A tryptophan on one of the target's helices marks this binding site, beside a hydrophobic stretch rich in alanine, with a group of arginines farther along. The target is an HTH hxlR-type domain-containing protein from Kutzneria.

Target sequence: MKSTNTTESHWDSEWQDDATVPVLAAHLANWSEVAAVIATVAHRSALPVLVGLGHGPMRYSELSRALRIDNKQLSRVLRRLREAHIVARDVNGARGSVQVRYHLTPSGQNLVAILAELGSWHLTRG

The binder is a three-helix miniprotein of 65 residues that meets the target mainly through its second and third helices.

Starting sequence: QSFIEEAKEFLPHFSPEFFEDFIKEFKKHAKKLDDDDDDDDDEDEEEYLEMGLHILYVLMRRILQ

This is the structural model for those sequences.
């Protein structure tokens, strides 16, 4: 009965009474922090690191070698990802043989899954 | 190819004001990354922003379901 009128003409007029934006903001918590995390993850230097860690925890030297990223750049990327709580650092081992590995946090695992969806999104549009 | 236009088609309850706030904050943090990084790469600010908007879109879809 009103499918035609509802689906097309309501885009602009329905949005002014939309409670959806406040609900989304509440779920996302902090727009500045969300934007900071997304900017960090979307940066082209971060994507290879995130993909690499999607396969499991890795040492710094393994990341550097596998991704052909110089140490200065890799250190900056890892620091930014740790500050955003996307990557964590595990210290394991006895006093004389400390091994440090980087891994995706649960939030980082979710973001890598989102990146995989973006690949599907691109194919659908293009 | 604008993410905002695609979001309007898919989720008609998104408003442009919502995305404008995200874009403003995203660009602020992107500038901080550029200051911290001696970037010698090609800068494609439109592609970078578009990737950021796509990530936001997928995140919001997961929250809404």
């Amino acid at each position: 009965m009103k499918s035609t009128n509802t689906t097309e003409s309501h885009w602009d007029s329905e949005w002014q009474d939309d409670a959806t934006v406040p609900v989304l903001a509440a779920h996302l918590a902090n727009w500045s922090e969300v934007a900071a995390v997304i900017a960090t993850v979307a940066h082209r230097s971060a994507l290879p690191v995130l993909v690499g860690l999607g396969h499991g925890p890795m040492r710094y030297s393994e990341l550097s070698r596998a991704l052909r990223i110089d140490n200065k750049q890799l250190s900056r990327v890892l620091r930014r990802l740790r500050e955003a709580h996307i990557v964590a650092r595990d210290v394991n081992g006895a006093r004389g043989s400390v091994q440090v590995r980087y891994h995706l946090t649960p939030s980082g695992q979710n973001l890598v899954a989102i990146l995989a969806e973006l690949g599907s999104w691109h194919l659908t549009r293009g | 190819q604008s993410f905002i236009e695609e979001a309007k088609e898919f989720l008609p309850h998104f408003s442009p004001e919502f995305f404008e706030d995200f874009i403003k904050e995203f660009k602020k943090h992107a500038k901080k990354l550029d200051d911290d990084d001696d970037d010698d790469d090609d800068e494609d600010e439109e592609e970078y922003l578009e990737m950021g908007l796509h990530i936001l879109y997928v995140l919001m879809r997961r929250i809404l379901q």

All structures and effects on binding described here are computed, not measured. Each variant is built on the best design so far, called the template, and compared with it. Mutated residues are always the binder's, and the partners they touch are the target's.

## Positions 14 and 37

The first variant changes Phe14 to His and Asp37 to Glu. Phe14 touches Leu24 and makes a backbone hydrogen bond to Trp15, while Asp37 forms a salt bridge with Arg76. The pair is predicted to be neutral, so the template stays. His14 has no steady partner and Glu37 switches to Arg80, suggesting that neighboring arginines offer alternative pairings.

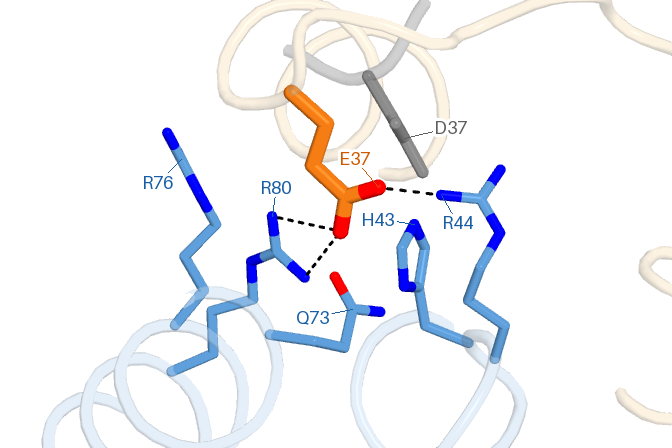
Asp37 to Glu near Arg76 and Arg80, with the old side chain gray, the new one orange and target residues blue. Dashes in these pictures mark polar contacts in a single prediction; only those that persist from model to model count as bonds in the text.

## Positions 48 and 51

Tyr48 to Trp and Met51 to Thr alter the third helix, where Tyr48 lies against Ala39, Ala42 and His43, and Met51 against Ala42 and Leu118. Predicted binding hardly changes, and neither mutation is kept. Trp48 preserves the tyrosine's hydrogen bond to the Ala39 backbone and Thr51 still reaches Ala42, which may be enough.

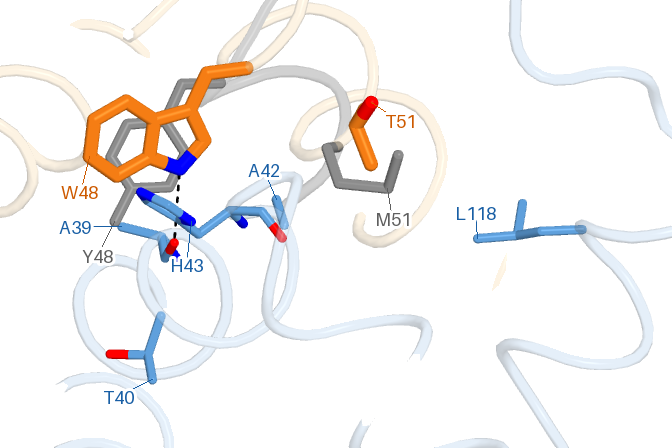
Tyr48 to Trp and Met51 to Thr, with target Ala39, Ala42, His43 and Leu118.

## Positions 22 and 41

Phe22 sits against Trp31, the landmark tryptophan, as well as Ala35 and Ile38; Asp41, in a loop, grazes Arg44. Changing Phe22 to Tyr and Asp41 to Ser is expected to hurt. Tyr22 loses Trp31, and Ser41 has no lasting contact. The added hydroxyl may suit this nonpolar patch poorly.

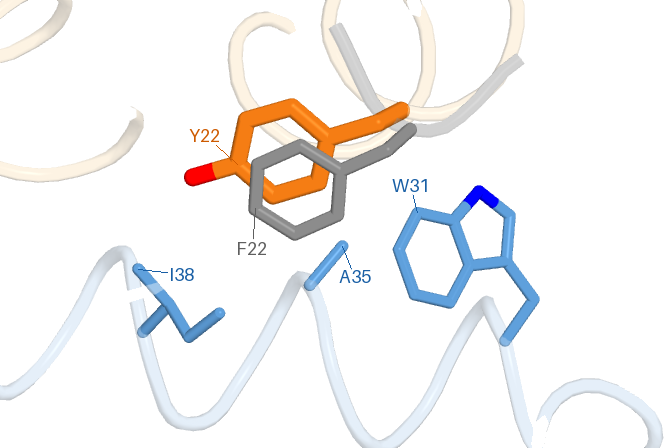
Phe22 to Tyr beside target Trp31, Ala35 and Ile38.

## Positions 33 and 36

Leu33 to Ile and Asp36 to Glu fall late in the second helix, where Leu33 touches Ala39, His43 and Arg80, and Asp36 pairs with Arg79 and Arg80. The variant is predicted to improve binding and becomes the template. Both positions keep their partners, while the binder's Asp37 gains Gln73 and Arg80. A subtly better fit against the basic patch is plausible.

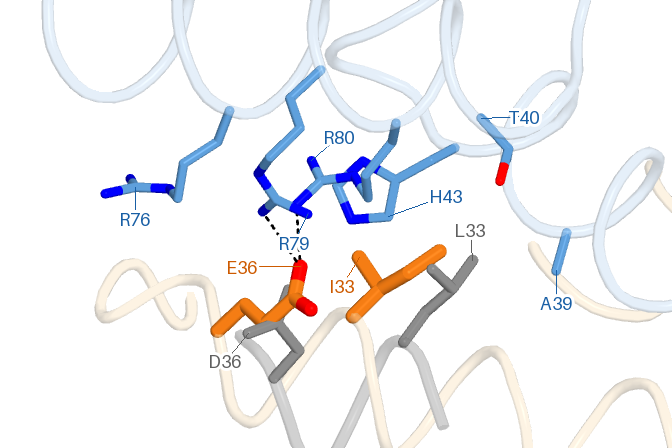
Leu33 to Ile and Asp36 to Glu, with target His43, Arg79 and Arg80.

## Positions 25, 33, 36 and 42

Ile33 to Leu and Glu36 to Asp restore the earlier residues beside Arg80, joined by Glu25 to Gln and Asp42 to Glu. Glu25 touches Trp31 and Ser32, and Asp42 bonds with His43 and Arg44. This combination is computed to be unfavorable. Gln25 keeps only Ser32 and Glu42 loses both partners, so the reversions need not be the cause.

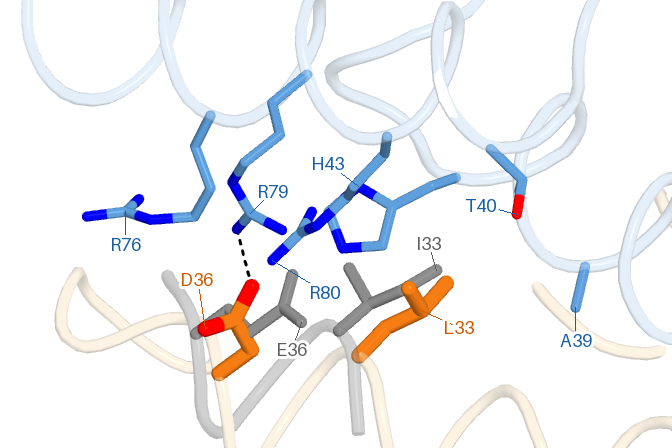
Ile33 to Leu and Glu36 to Asp, with target His43, Arg79 and Arg80.

## Positions 13, 36, 43 and 54

This variant combines His13 to Ser, Glu36 to Asp, Glu43 to Trp and His54 to Glu. His13 touches Trp11 and Trp15, Glu36 pairs with Arg79 and Arg80, Glu43 pairs with Arg44, and His54 meets Leu118 and Trp121. No real change in affinity is expected, and the template stands. Ser13 disengages, but Asp36 keeps both bridges, Trp43 rests on Arg44 and Glu54 bonds to His122, perhaps balancing the losses.

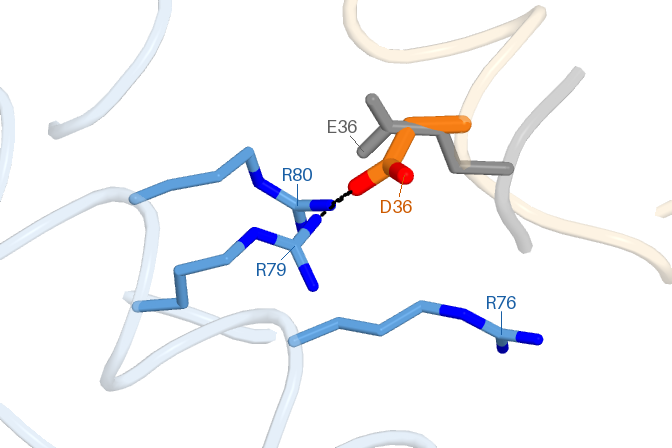
Glu36 to Asp among target Arg76, Arg79 and Arg80.

## Positions 13 and 38

His13 to Ser again removes the ring beside Trp11 and Trp15, now with Asp38 to Gly at a loop position lacking a steady partner. The pair is predicted to be beneficial and is carried forward. Neither new residue holds the target, but the binder's Asp41 gains a hydrogen bond to His43, and its Glu43 trades the Arg44 salt bridge for a backbone hydrogen bond. Glycine may let the acidic loop settle differently.

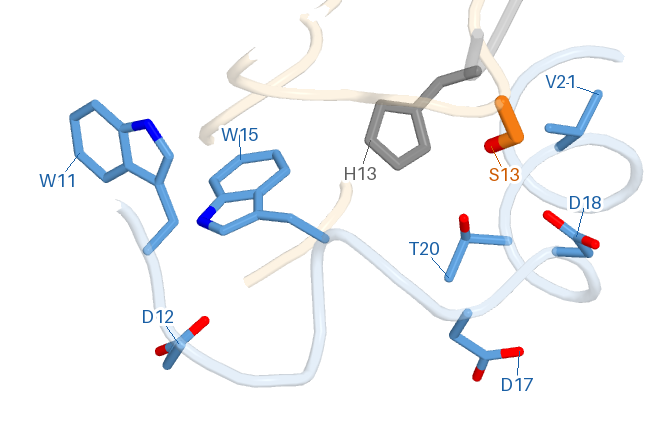
His13 to Ser near target Trp11 and Trp15.

## Positions 22 and 33

Phe22 to Met replaces the ring against Trp31, Ala35 and Ile38, while Ile33 to Trp adds bulk against Ala39, His43 and Arg80. Together they are expected to reduce affinity sharply. No reliable bound arrangement emerges, so lost packing at 22 and crowding at 33 remain guesses.

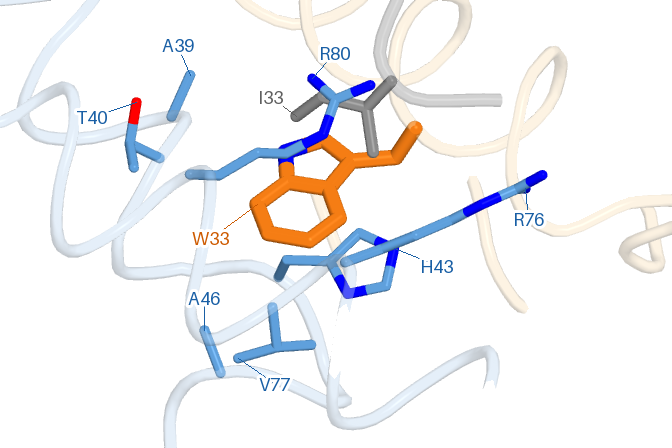
Ile33 to Trp, with target Ala39, His43 and Arg80.

## Positions 3, 18, 48 and 54

Next come Phe3 to Met, Phe18 to Asp, Tyr48 to His and His54 to Leu. Phe3 has no steady partner, Phe18 touches Leu28 and Trp31, Tyr48 covers Ala39, Ala42 and His43, and His54 meets Leu118. The set is computed to be favorable and becomes the template.

The binder shifts on the target. Met3 reaches Trp121, Asp18 hydrogen-bonds to Trp31, His48 bonds to the backbone of both Ala39 and His43, and Leu54 stays on Leu118. The binder's Asp34 and Asp44 also pick up His43 and Arg44, respectively. The added polar contacts may explain the gain, but no single mutation can be credited.

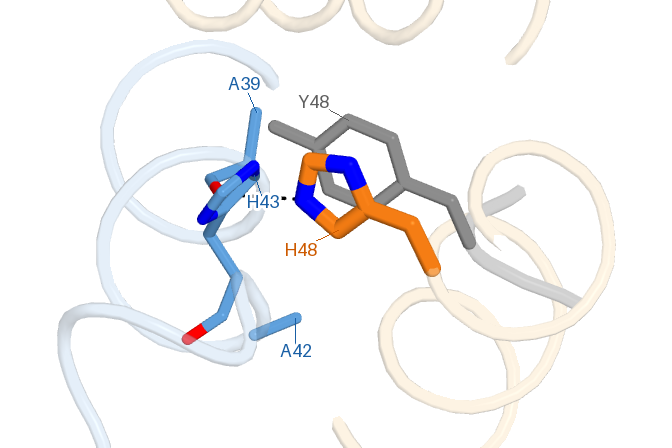
Tyr48 to His beside target Ala39, Ala42 and His43.

## Positions 3, 22, 30 and 55

The mutations are Met3 to Ser, Phe22 to Leu, Ala30 to Met and Ile55 to Met. Met3 touches Trp121, Phe22 occupies the Trp31 patch, Ala30 skims Ala39, and Ile55 nestles among Ile38, Ala42, Ile114 and Leu115. The variant is predicted to impair binding severely. Ser3 bonds to Arg125 and Met30 adds little, while Leu22 and Met55 both lose Ile38, which probably loosens the hydrophobic center.

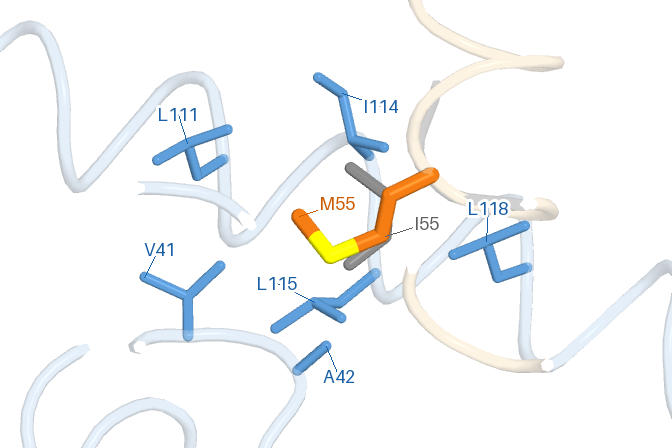
Ile55 to Met near target Ala42, Ile114 and Leu115, with the old binder laid onto the new pose.

## Positions 4 and 22

Ile4 to Leu alters a residue that only brushes Trp121, and Phe22 to Arg replaces the ring on Trp31, Ala35 and Ile38. The predicted effect is deleterious. Leu4 remains marginal, while Arg22 contacts Leu28 and Trp31 but leaves Ala35 and Ile38, plausibly because they offer its charge nothing.

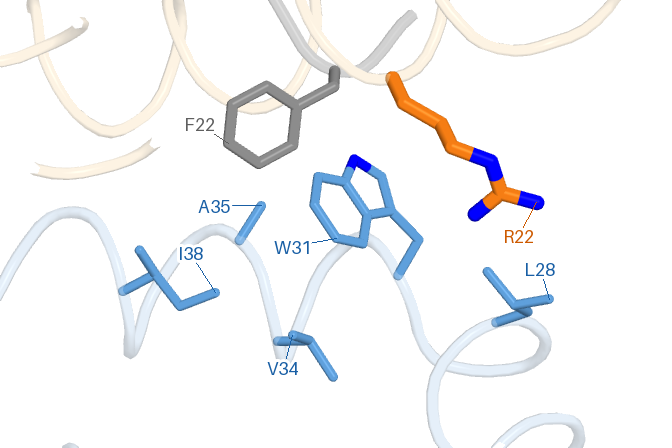
Phe22 to Arg, with target Leu28, Trp31, Ala35 and Ile38.

## Positions 37 and 60

Asp37 bonds to Gln73 and pairs with Arg76 and Arg80, whereas Met60 scarcely reaches Trp31. Mutating Asp37 to Gln and Met60 to Trp is expected to reduce affinity. Gln37 hydrogen-bonds to Ser45 and Arg80, and Trp60 finds no stable contact. The lost salt bridges are the likely cost.

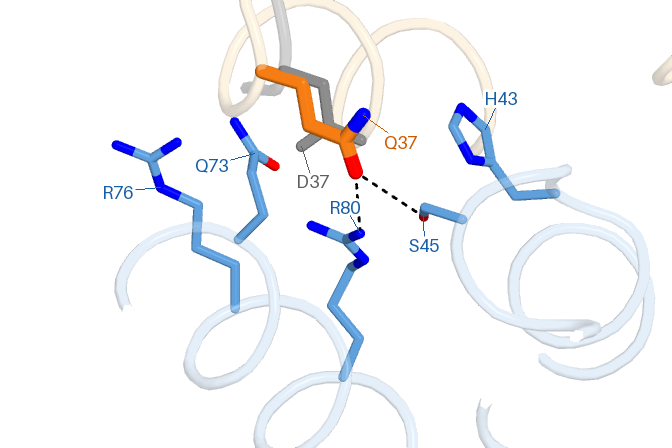
Asp37 to Gln, with target Ser45, Gln73, Arg76 and Arg80.

## Positions 26, 37, 48 and 55

Phe26 to Leu, at a contact with Ile38 and Ala39, accompanies Asp37 to Asn at the arginines, and His48 to Phe and Ile55 to Val, both on Ala42. The result is computed to be unfavorable. Leu26 keeps its partners, but Asn37 forms no salt bridges, Phe48 lacks the hydrogen bonds to the target backbone, and Val55 trades Ala42 and Leu115 for Leu118. Any of these losses could matter.

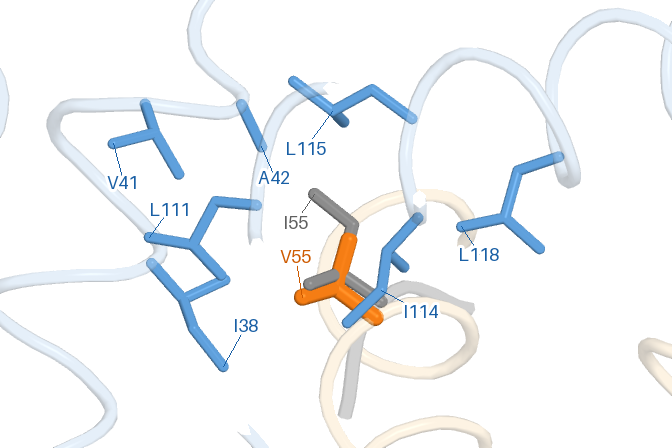
Ile55 to Val among target Ile38, Ala42, Ile114, Leu115 and Leu118.

## Positions 37 and 55

Asp37 to Glu lengthens the acid facing Arg76 and Arg80, and Ile55 to Arg replaces the side chain touching Ile38, Ala42, Ile114 and Leu115. This is expected to hurt greatly, and the binder cannot be placed with confidence. Since Glu37 is tolerated in the first variant, a charge in the hydrophobic center is the likelier cause.

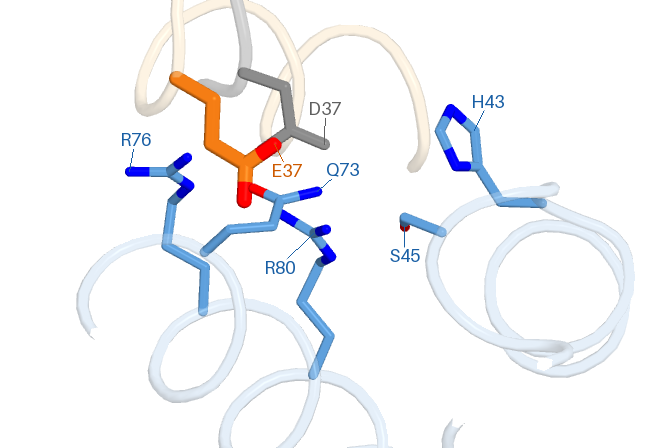
Asp37 to Glu near target Arg76 and Arg80, with the variant laid onto the earlier design's pose.

## Positions 36, 51, 61 and 62

This variant carries Glu36 to Phe, Met51 to Ser, Arg61 to His and Arg62 to Ile. Glu36 pairs with Arg79 and Arg80, Met51 touches Ala42, Arg61 has no steady partner, and Arg62 pairs with Glu117. The set is predicted to be strongly deleterious. In a shifted pose, Ser51 keeps Ala42 and His61 stays free, while Phe36 leans on Arg79 and Ile62 on Ile114 and Glu117. Nonpolar contact apparently fails to replace the salt bridges.

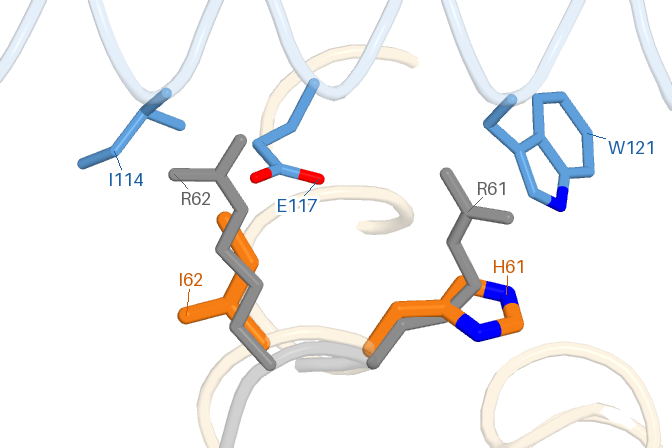
Arg62 to Ile and Arg61 to His near target Ile114 and Glu117, with the old binder laid onto the new pose.

## Positions 22 and 36

Phe22 to His puts a smaller, polar ring at the Trp31 patch, and Glu36 to Asp shortens the partner of Arg79 and Arg80. The pair is computed to be highly unfavorable, with no trustworthy pose. Asp36 keeps its salt bridges in earlier designs, so suspicion falls mainly on His22.

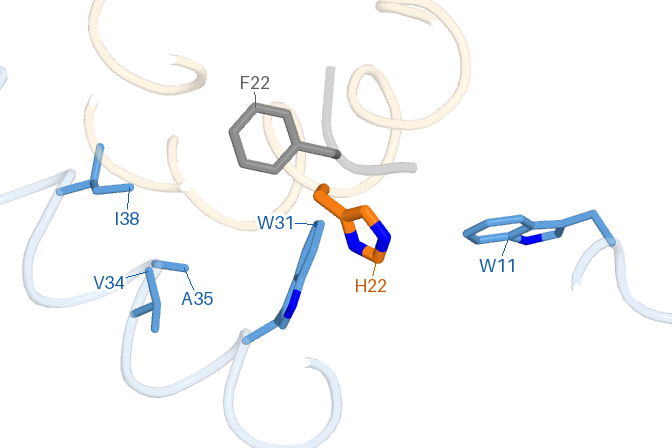
Phe22 to His, with target Trp31, Ala35 and Ile38.

## Positions 26, 33, 39 and 59

Phe26 to Leu returns with Ile33 to Lys, Asp39 to Tyr and Leu59 to Met. Phe26 touches Ile38 and Ala39, Ile33 meets His43 and Arg80, Asp39 pairs with Arg44, and Leu59 contacts Pro22, Leu111 and Ile114. A large loss of affinity is predicted. Without a dependable pose the cause is uncertain, though adding a lysine and removing an acid near arginines could both contribute.

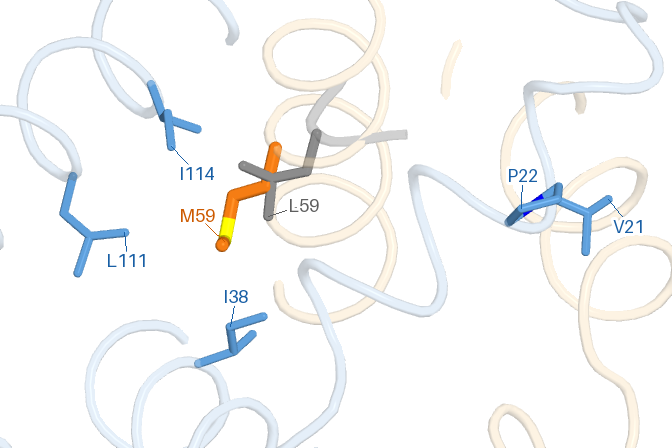
Leu59 to Met, with target Pro22, Leu111 and Ile114.

## Positions 4 and 62

Ile4 to Arg changes a glancing contact with Trp121, and Arg62 to Met replaces the partner of Glu117. The variant is predicted to impair binding. Arg4 makes no steady contact and Met62 rests on Ile114, again suggesting that the Glu117 salt bridge matters.

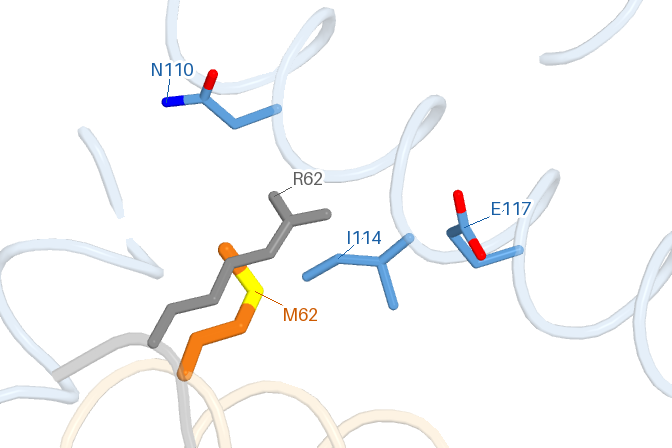
Arg62 to Met beside target Asn110, Ile114 and Glu117.

## The resulting design

The best design is the template carrying Phe3 to Met, His13 to Ser, Phe18 to Asp, Leu33 to Ile, Asp36 to Glu, Asp38 to Gly, Tyr48 to His and His54 to Leu. It is predicted to bind far better than the start, with a confidently modelled interface.

Final sequence: QSMIEEAKEFLPSFSPEDFEDFIKEFKKHAKKIDDEDGDDDDEDEEEHLEMGLLILYVLMRRILQ

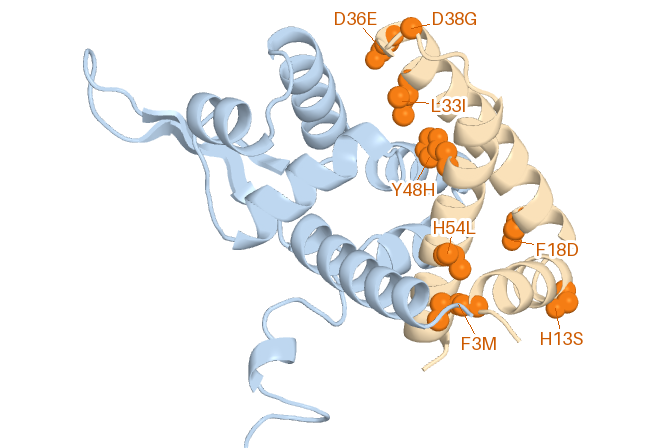
The final complex, with the target pale blue, the binder pale orange and side chains that differ from the start as orange spheres.

The predictions favor a hydrophobic center, with the binder's Phe22 on Trp31, Ala35 and Ile38, and its Ile55 among Ile38, Ala42, Ile114 and Leu115. Every variant replacing either fares worse, although each also carries other mutations. Nearby, they favor a medium-sized aliphatic residue at binder position 33 and a ring at 48 that can donate a hydrogen bond to the target backbone.

Around that center, they favor complementary charges: acids at 36 and 37 facing target Arg76, Arg79 and Arg80, and arginine at 62 facing Glu117. The contacts of binder positions 13 and 14 appear dispensable. The changes to avoid, on these predictions, are polar or charged residues at 22 and 55, altered hydrophobic shapes there, bulk or positive charge at 33, and neutral replacements for those salt bridges.